# Mutating a nanobody against a halobacterial DUF952 protein

A serine at the tip of a glycine-rich loop, beside a valine-rich helix, marked the binding site on this DUF952 domain-containing protein from Halobacteria.

Target sequence: MAYIAHILAPADWETFEQTEEYRPASLDEQGFVHCSKLGQIVVVADVAHAHRDEWVLLLLDESRLEAPVRYETNEDGGSSFPHVYGPLTLDAVVDSFDFERDQTGFRLPEGLLNYESVR

Starting nanobody: EVQLVESGGGLVQPGGSLRLSCAASGFTISRRAMAWFRQAPGKEREFVAESFGPLGIDYGASVVGRFTMSRDDSKNTVYLQMNSLRAEDTAVYYCAAVQYTEYDRRFPYWGQGTLVTVSS

In silico complex, binder last:
Amino acid sequence: MAYIAHILAPADWETFEQTEEYRPASLDEQGFVHCSKLGQIVVVADVAHAHRDEWVLLLLDESRLEAPVRYETNEDGGSSFPHVYGPLTLDAVVDSFDFERDQTGFRLPEGLLNYESVR
Amino acid sequence: EVQLVESGGGLVQPGGSLRLSCAASGFTISRRAMAWFRQAPGKEREFVAESFGPLGIDYGASVVGRFTMSRDDSKNTVYLQMNSLRAEDTAVYYCAAVQYTEYDRRFPYWGQGTLVTVSS
Repeated sequence: MAYIAHILAPADWETFEQTEEYRPASLDEQGFVHCSKLGQIVVVADVAHAHRDEWVLLLLDESRLEAPVRYETNEDGGSSFPHVYGPLTLDAVVDSFDFERDQTGFRLPEGLLNYESVR
Repeated sequence: EVQLVESGGGLVQPGGSLRLSCAASGFTISRRAMAWFRQAPGKEREFVAESFGPLGIDYGASVVGRFTMSRDDSKNTVYLQMNSLRAEDTAVYYCAAVQYTEYDRRFPYWGQGTLVTVSS
């Protein structure tokens, strides 16, 4: 069982909760939704999400996603990132967390650590 | 001026161990992703390990279970403990600073490398 994460604006999460489906711009533009392994969340957030202080972090159960998940790297190599080749559906969301930046940067929500189960 | 300086390479017999160090200057490694790569003669550069700062470490498939990456933020240094070395581990090992850009990453800074030779 693998958990992956996605970061989105609170307004987008409200819409996702209502419509039960999430189609970010990357799905149309690149063909997939960008997600992260749990260890990648903070480094991605510090770069890509620092222009706002308040976000929502979604924890997704990969096995509940209908769309294919591919773990891909770029031409430079390094760690792979999970890409979801289709919209996210609400039934794949295991939990959601307020995800905020303070003076020192983003911090993982404490409740997220309850989901680390495999070494 | 940003610099990464690897050290600890050398000649070792199969089954042996080495510990590589990478000292950073010109920036702090705290909260930054850092990586190890290697390049054997005549081969493409290969991913070895990446530390994401406060959370875990990913390893390349060829080294998982044998290599351990660690960091000491107080010394601004990352390490690679290499155990159970094999001839195919012979390579120049490079330290790199990782820069993420919206779910992608680049490696803007590299060290000059340290040679590890595994030979009987």

Numbering runs sequentially along each chain, without an antibody scheme. All structures and binding effects were computed rather than measured.

That serine, target S79, began in contact with binder F47, E50, F52, D58 and R105. CDR3 spanned the target's loop and helix, while binder R31 and D58 formed salt bridges with target D46 and K37, respectively. Each mutant was built from and compared with the incumbent, the best design so far.

## 1. E50D

E50D was introduced in CDR2, and the predicted outcome was a steep decline in binding. The glutamate had hydrogen-bonded to target S79, including its backbone; with aspartate, the binder could not be placed reliably. Aspartate keeps the charge but is one methylene shorter, so reach probably mattered.

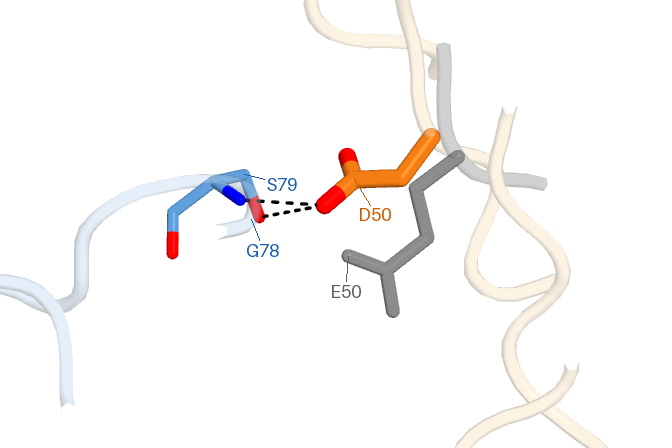
E50D beside target G78 and S79, with the old side chain gray, the new one orange and target residues blue. Each close-up shows one of several predicted models, with close polar atoms joined by dashes; only those that persist from model to model count as bonds in the text.

## 2. G56F, T101I, E102D

With G56F in CDR2 and T101I and E102D in CDR3, predicted affinity was gained. The new phenylalanine rested on target G39, where glycine had made no lasting contact. The isoleucine only grazed target V47 and A48, and the shorter acid at 102 lost its packing on A48. Added nonpolar surface may have suited the helix, but no single mutation could be credited. All three were carried forward.

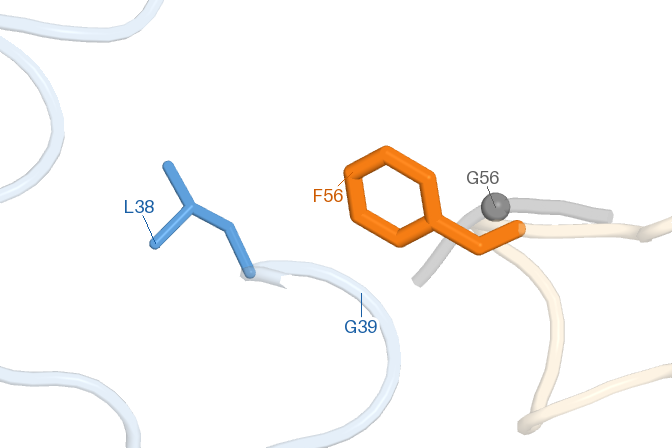
G56F beside target L38 and G39.

## 3. P54N

P54N, in CDR2, made the binder superior to the incumbent in predicted binding. Neither residue touched the target consistently, but neighboring binder L55 now packed on target V42, and binder F56 on target Q40. Removing proline's backbone constraint may have let CDR2 settle against the helix. This mutant became the incumbent.

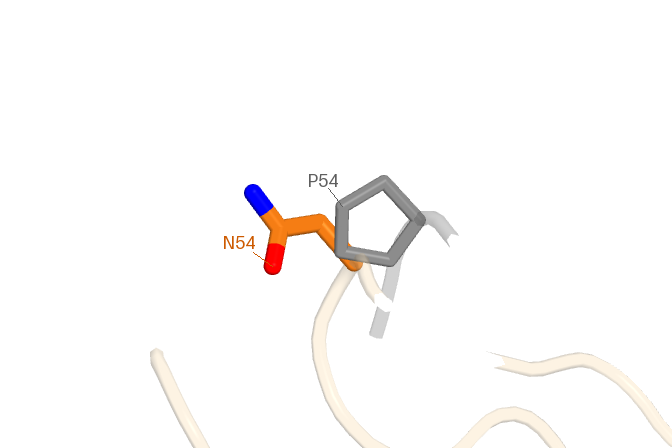
P54N, with no target residue near enough to be drawn.

## 4. Y103V, P108T

The computed effect of Y103V with P108T, both in CDR3, was favorable. Position 103 by now hydrogen-bonded to target N74 through its backbone, and valine preserved that bond. Position 108 stayed clear of the target. Elsewhere, binder R106 gained a hydrogen bond to target N74 and binder R32 packed on target V47, while framework F37 left target G77. The benefit seemed indirect, perhaps from a reshaped CDR3. Both mutations were kept.

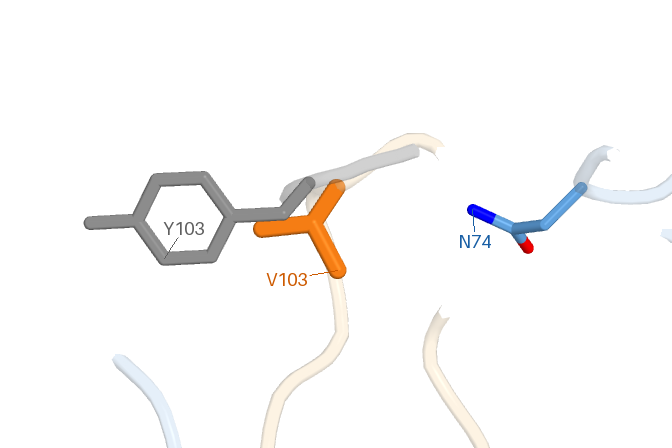
Y103V beside target N74.

## 5. F107A

The modeled complex suggested that F107A, in CDR3, loosened binding. Phenylalanine had packed on target D76 and G78, with a backbone hydrogen bond to D76; alanine held no stable contact. The pose shifted, and binder E50 lost its bond to the backbone of target S79. A methyl group probably could not replace a ring lying against the exposed backbone of this loop. The incumbent stood.

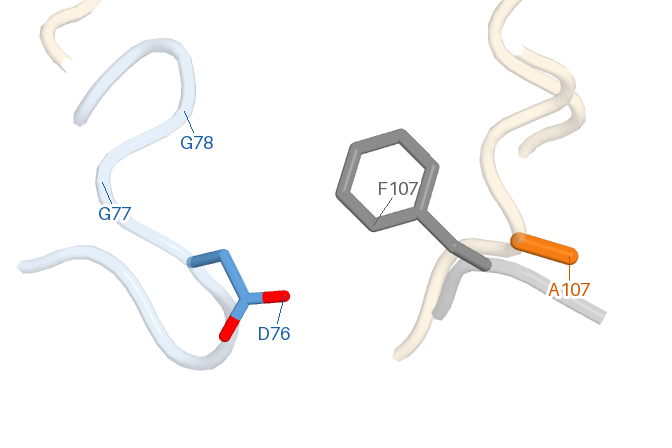
F107A beside target D76, G77 and G78.

## 6. Y100F, F107R

When introduced together into CDR3, Y100F and F107R severely impaired predicted binding. Position 100 went from brushing target V47 to packing on target V43, V47 and F81. Arginine at 107, despite its complementary charge, only skimmed target D76, and the old backbone bond was gone. Better nonpolar packing at one position apparently did not offset the weaker hold on the loop, though the mutations were not separated here.

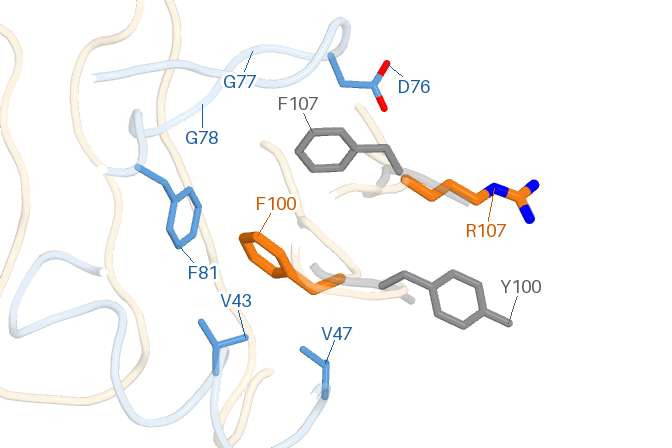
Y100F and F107R among target V43, V47, D76, G77, G78 and F81.

## 7. R106L

R106L was made in CDR3, and the computed outcome was a large decline in binding. Arginine had packed on target N74 and F81 and hydrogen-bonded with target N74, D76 and the S79 backbone. Leucine packed on S79 and F81 but made none of those bonds, and the pose moved. This stretch of the target appeared to need a polar partner.

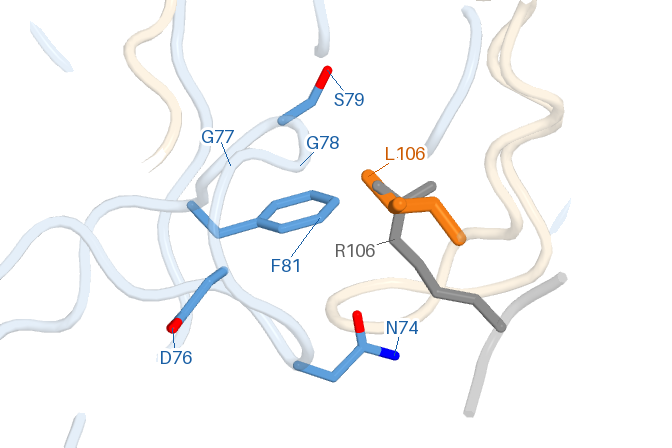
R106L beside target N74, D76, G77, G78, S79 and F81.

## 8. F107L

As a result of F107L, much predicted affinity was lost. Leucine retained neither the packing on target D76 and G78 nor the backbone bond to D76. The binder shifted, again breaking the bond from its E50 to the target S79 backbone. Hydrophobicity alone seemed insufficient, although the contacts did not explain why leucine fared worse than alanine.

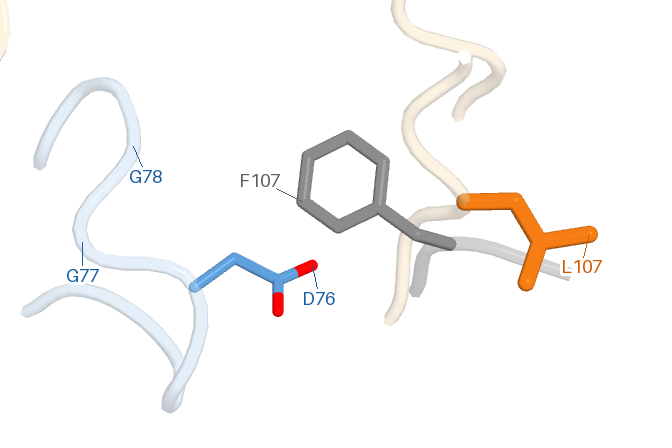
F107L beside target D76, G77 and G78.

## 9. F52N, R106N, F107T

F52N in CDR2, with R106N and F107T, left predicted binding about on par with the incumbent. The pose, however, was different. Binder N52 gave up the ring's packing on target Q40, S79 and F81, stayed on V43 and hydrogen-bonded to the G39 backbone. Binder N106 bonded with target T73, N74 and the backbone from G77 to S79, while binder T107 hardly met the loop. This polar network may have compensated for the missing rings. The mutant was not adopted.

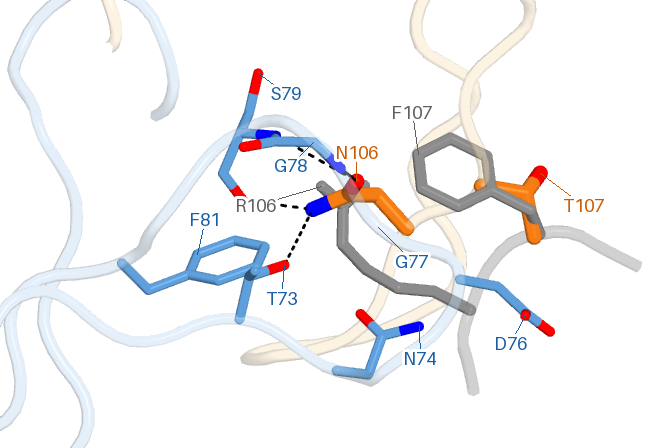
R106N and F107T beside target T73, N74, D76, G77, G78, S79 and F81.

## 10. R31K, R32H, E50G

The predicted effect of R31K and R32H in CDR1, together with E50G, was strongly detrimental. No dependable pose emerged. In the incumbent, binder R31 had paired with target D46 and bonded to the backbone of target T104 and F106, while binder R32 lay on target V47. Lysine lacks arginine's branched array of hydrogen-bond donors, and glycine at 50 leaves no side chain for target S79. Any of the changes could have contributed.

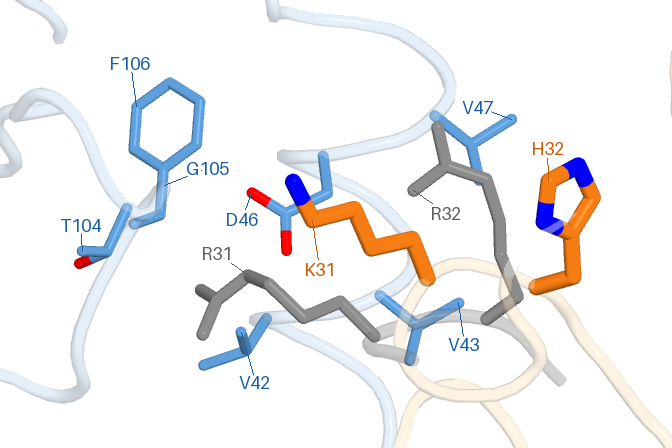
R31K and R32H laid onto the incumbent's pose, near target V42, V43, D46, V47, T104, G105 and F106.

## 11. F107V

Modeling suggested that F107V loosened binding sharply. Valine preserved the backbone bond and packing with target D76 but did not reach G78. The pose slipped, and binder E50 once more lost the target S79 backbone. Holding D76 was therefore probably not enough; the broad ring may have helped seat the whole binder in this pose.

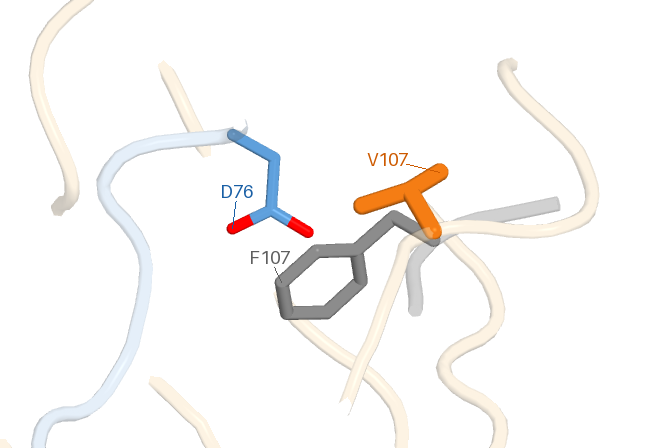
F107V beside target D76, with the old binder laid onto the new pose.

## 12. E50Q, D58Y

Placed together in CDR2, E50Q and D58Y greatly impaired predicted binding. The mutant had no credible docked position. Both acids had hydrogen-bonded to target S79, and binder D58 had also formed the salt bridge with target K37. Neutralizing both plausibly undid this polar anchor, but their separate costs remained unknown.

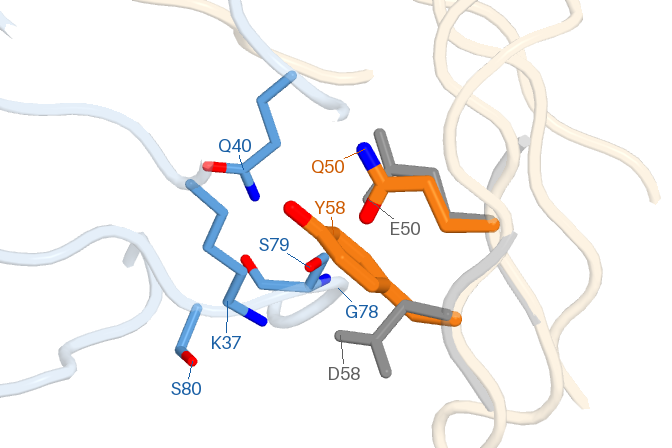
E50Q and D58Y laid onto the incumbent's pose, near target K37, Q40, G78, S79 and S80.

## 13. D102Y

D102Y was introduced in CDR3, and the predicted outcome was an improvement in binding. Aspartate had by this stage packed only on target H34. Tyrosine extended across target H34, V44, A48 and H49 and hydrogen-bonded to H49, while binder I101 gained packing on A48. A ring with a polar tip seemed well matched to this patch of small nonpolar residues and histidines. The mutant became the incumbent.

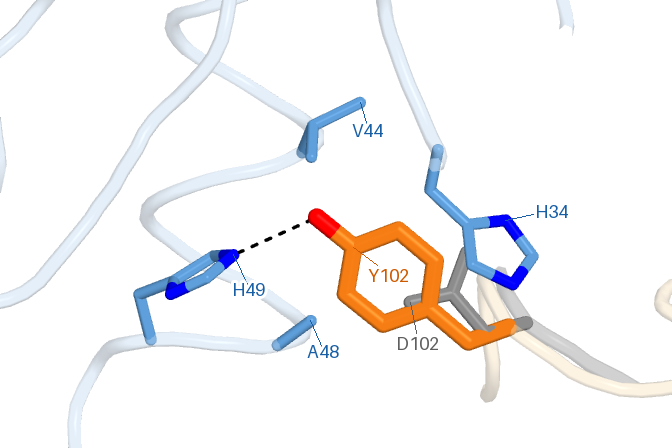
D102Y among target H34, V44, A48 and H49.

## 14. R32E, Y100P

With R32E in CDR1 and Y100P in CDR3, computed affinity fell steeply. Packing on target V47 by residue 32 dwindled to a graze, and proline, like tyrosine, only brushed V47. Binder Y102 and R106 lost their hydrogen bonds to target H49 and N74, respectively. Proline may have distorted CDR3, or the new acid may have been unwelcome near target D46. Neither mutation was kept.

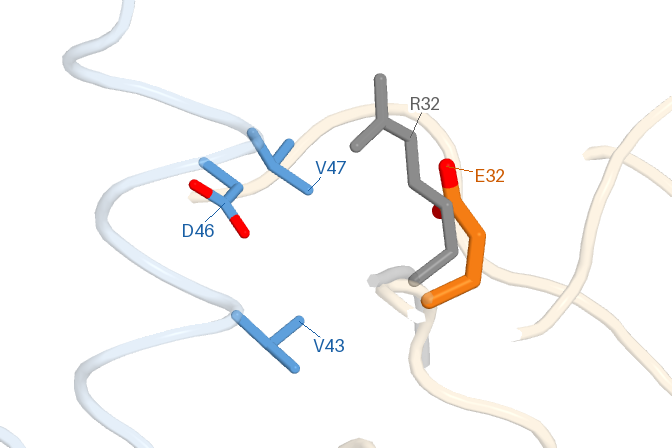
R32E beside target V43, D46 and V47.

## 15. F107R

F107R alone made the binder far inferior to the incumbent in predicted binding. Arginine made no persistent contact, forfeiting the hold on target D76 and G78. Binder Y100 gained packing on target V43 and F81, but binder R31 lost packing on target D46 and T104. This suggested that F107R could by itself have explained the decline in mutant 6.

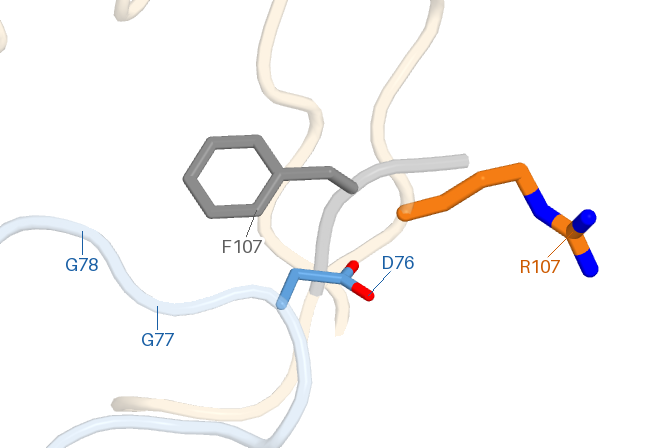
F107R beside target D76, G77 and G78.

## 16. E50Q, L55I, D104P

The modeled effect of E50Q, L55I and D104P was highly detrimental. No convincing complex formed. Binder L55 had packed on target V42, and binder D104 had made a backbone-to-backbone hydrogen bond with target E75, despite their like charges. Proline removes that repulsion but also the backbone NH. With the E50 carboxylate gone too, the cause could not be assigned.

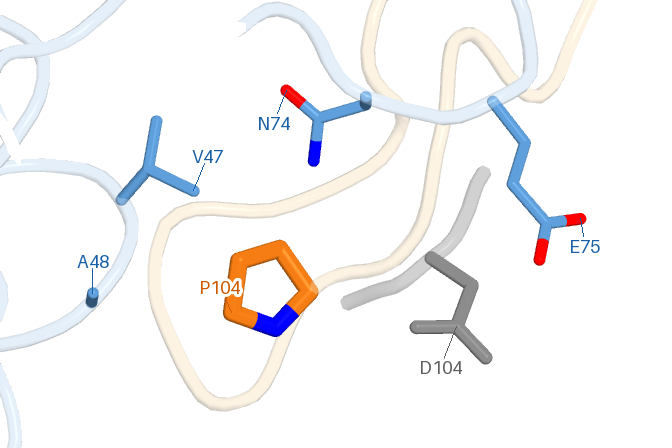
D104P laid onto the incumbent's pose, near target V47, A48, N74 and E75.

## 17. E50H, L55P, Y102K

The prediction suggested that E50H, L55P and Y102K loosened binding drastically. The binder found no reliable pose. The replaced residues had held target S79, V42 and the patch around H49, respectively. Histidine lacks glutamate's charge, proline restricts the backbone, and lysine has no ring to spread over that patch, so each was a plausible liability.

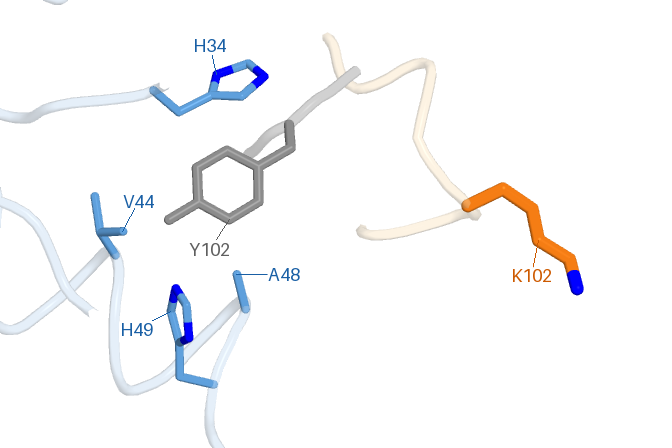
Y102K laid onto the incumbent's pose, near target H34, V44, A48 and H49.

## 18. R31D, D104Y

When introduced into the binder, R31D and D104Y badly impaired predicted binding. Binder D31 lost the salt bridge with target D46 and the bonds to the target T104 and F106 backbone. Binder Y104 left target E75 and only grazed target Q30. Although binder R106 gained a salt bridge with E75, binder I101 came off the helix. Charge reversal near D46 was a likely contributor, but was not tested alone.

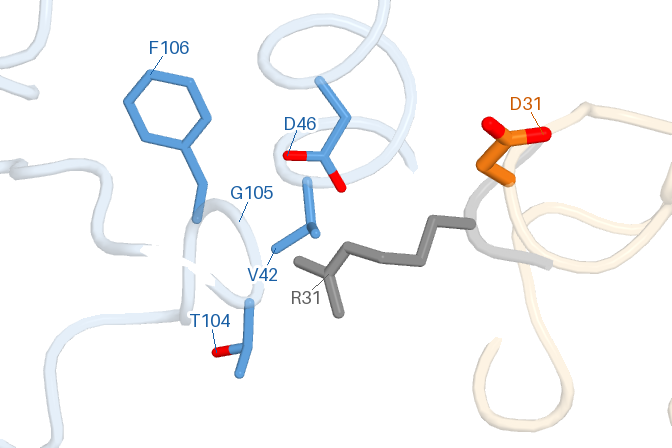
R31D near target V42, D46, T104, G105 and F106.

## 19. E50L

E50L was made, and the computed outcome was a severe decline in binding. The pose became indeterminate. Glutamate had packed on target S79 and hydrogen-bonded to its backbone, and leucine's side chain cannot form such a bond. Together with E50D, this suggested that both reach and polarity were needed.

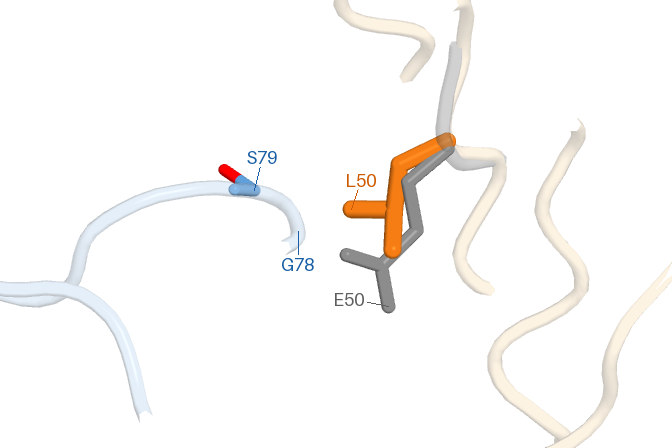
E50L laid onto the incumbent's pose, near target G78 and S79.

## The final design and the site's preferences

Mutant 13 was the best overall, with a confidently modeled interface and far better predicted binding than the start. It carried P54N, G56F, T101I, Y103V, P108T and, by way of aspartate, E102Y.

Final nanobody: EVQLVESGGGLVQPGGSLRLSCAASGFTISRRAMAWFRQAPGKEREFVAESFGNLFIDYGASVVGRFTMSRDDSKNTVYLQMNSLRAEDTAVYYCAAVQYIYVDRRFTYWGQGTLVTVSS

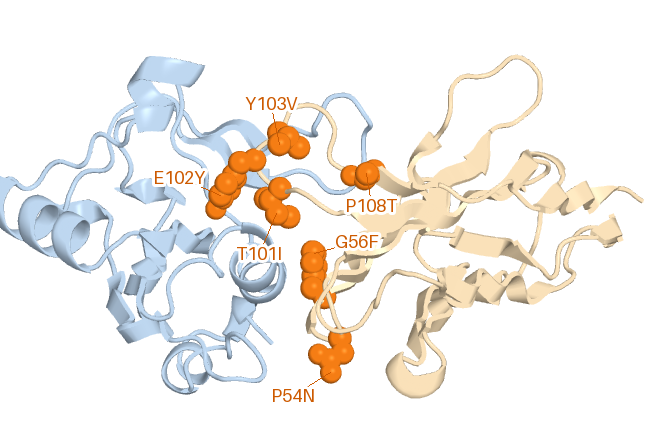
The final complex, with the target pale blue, the binder pale orange and side chains that differ from the start as orange spheres.

At the target's loop, the predictions favored glutamate at binder position 50 for the S79 backbone; every mutant that replaced it lacked a reliable pose. They also favored phenylalanine at 107 against target D76 and G78, and a hydrogen-bonding residue at 106. Arginine served there, while asparagine with two other mutations only broke even, in another pose. Binder R31 and D58 supplied complementary charges for target D46 and K37, though neither was mutated alone.

Along the helix, the predictions favored tyrosine at binder position 102, reaching target H34, V44, A48 and H49. Nonpolar F52, L55, F56 and I101 of the binder covered the helix, with less evidence for each individually, and asparagine was preferred to proline at 54. The changes to avoid, on these predictions, were shortening or neutralizing binder E50, putting leucine at 106, and exchanging F107 alone for an aliphatic or basic residue.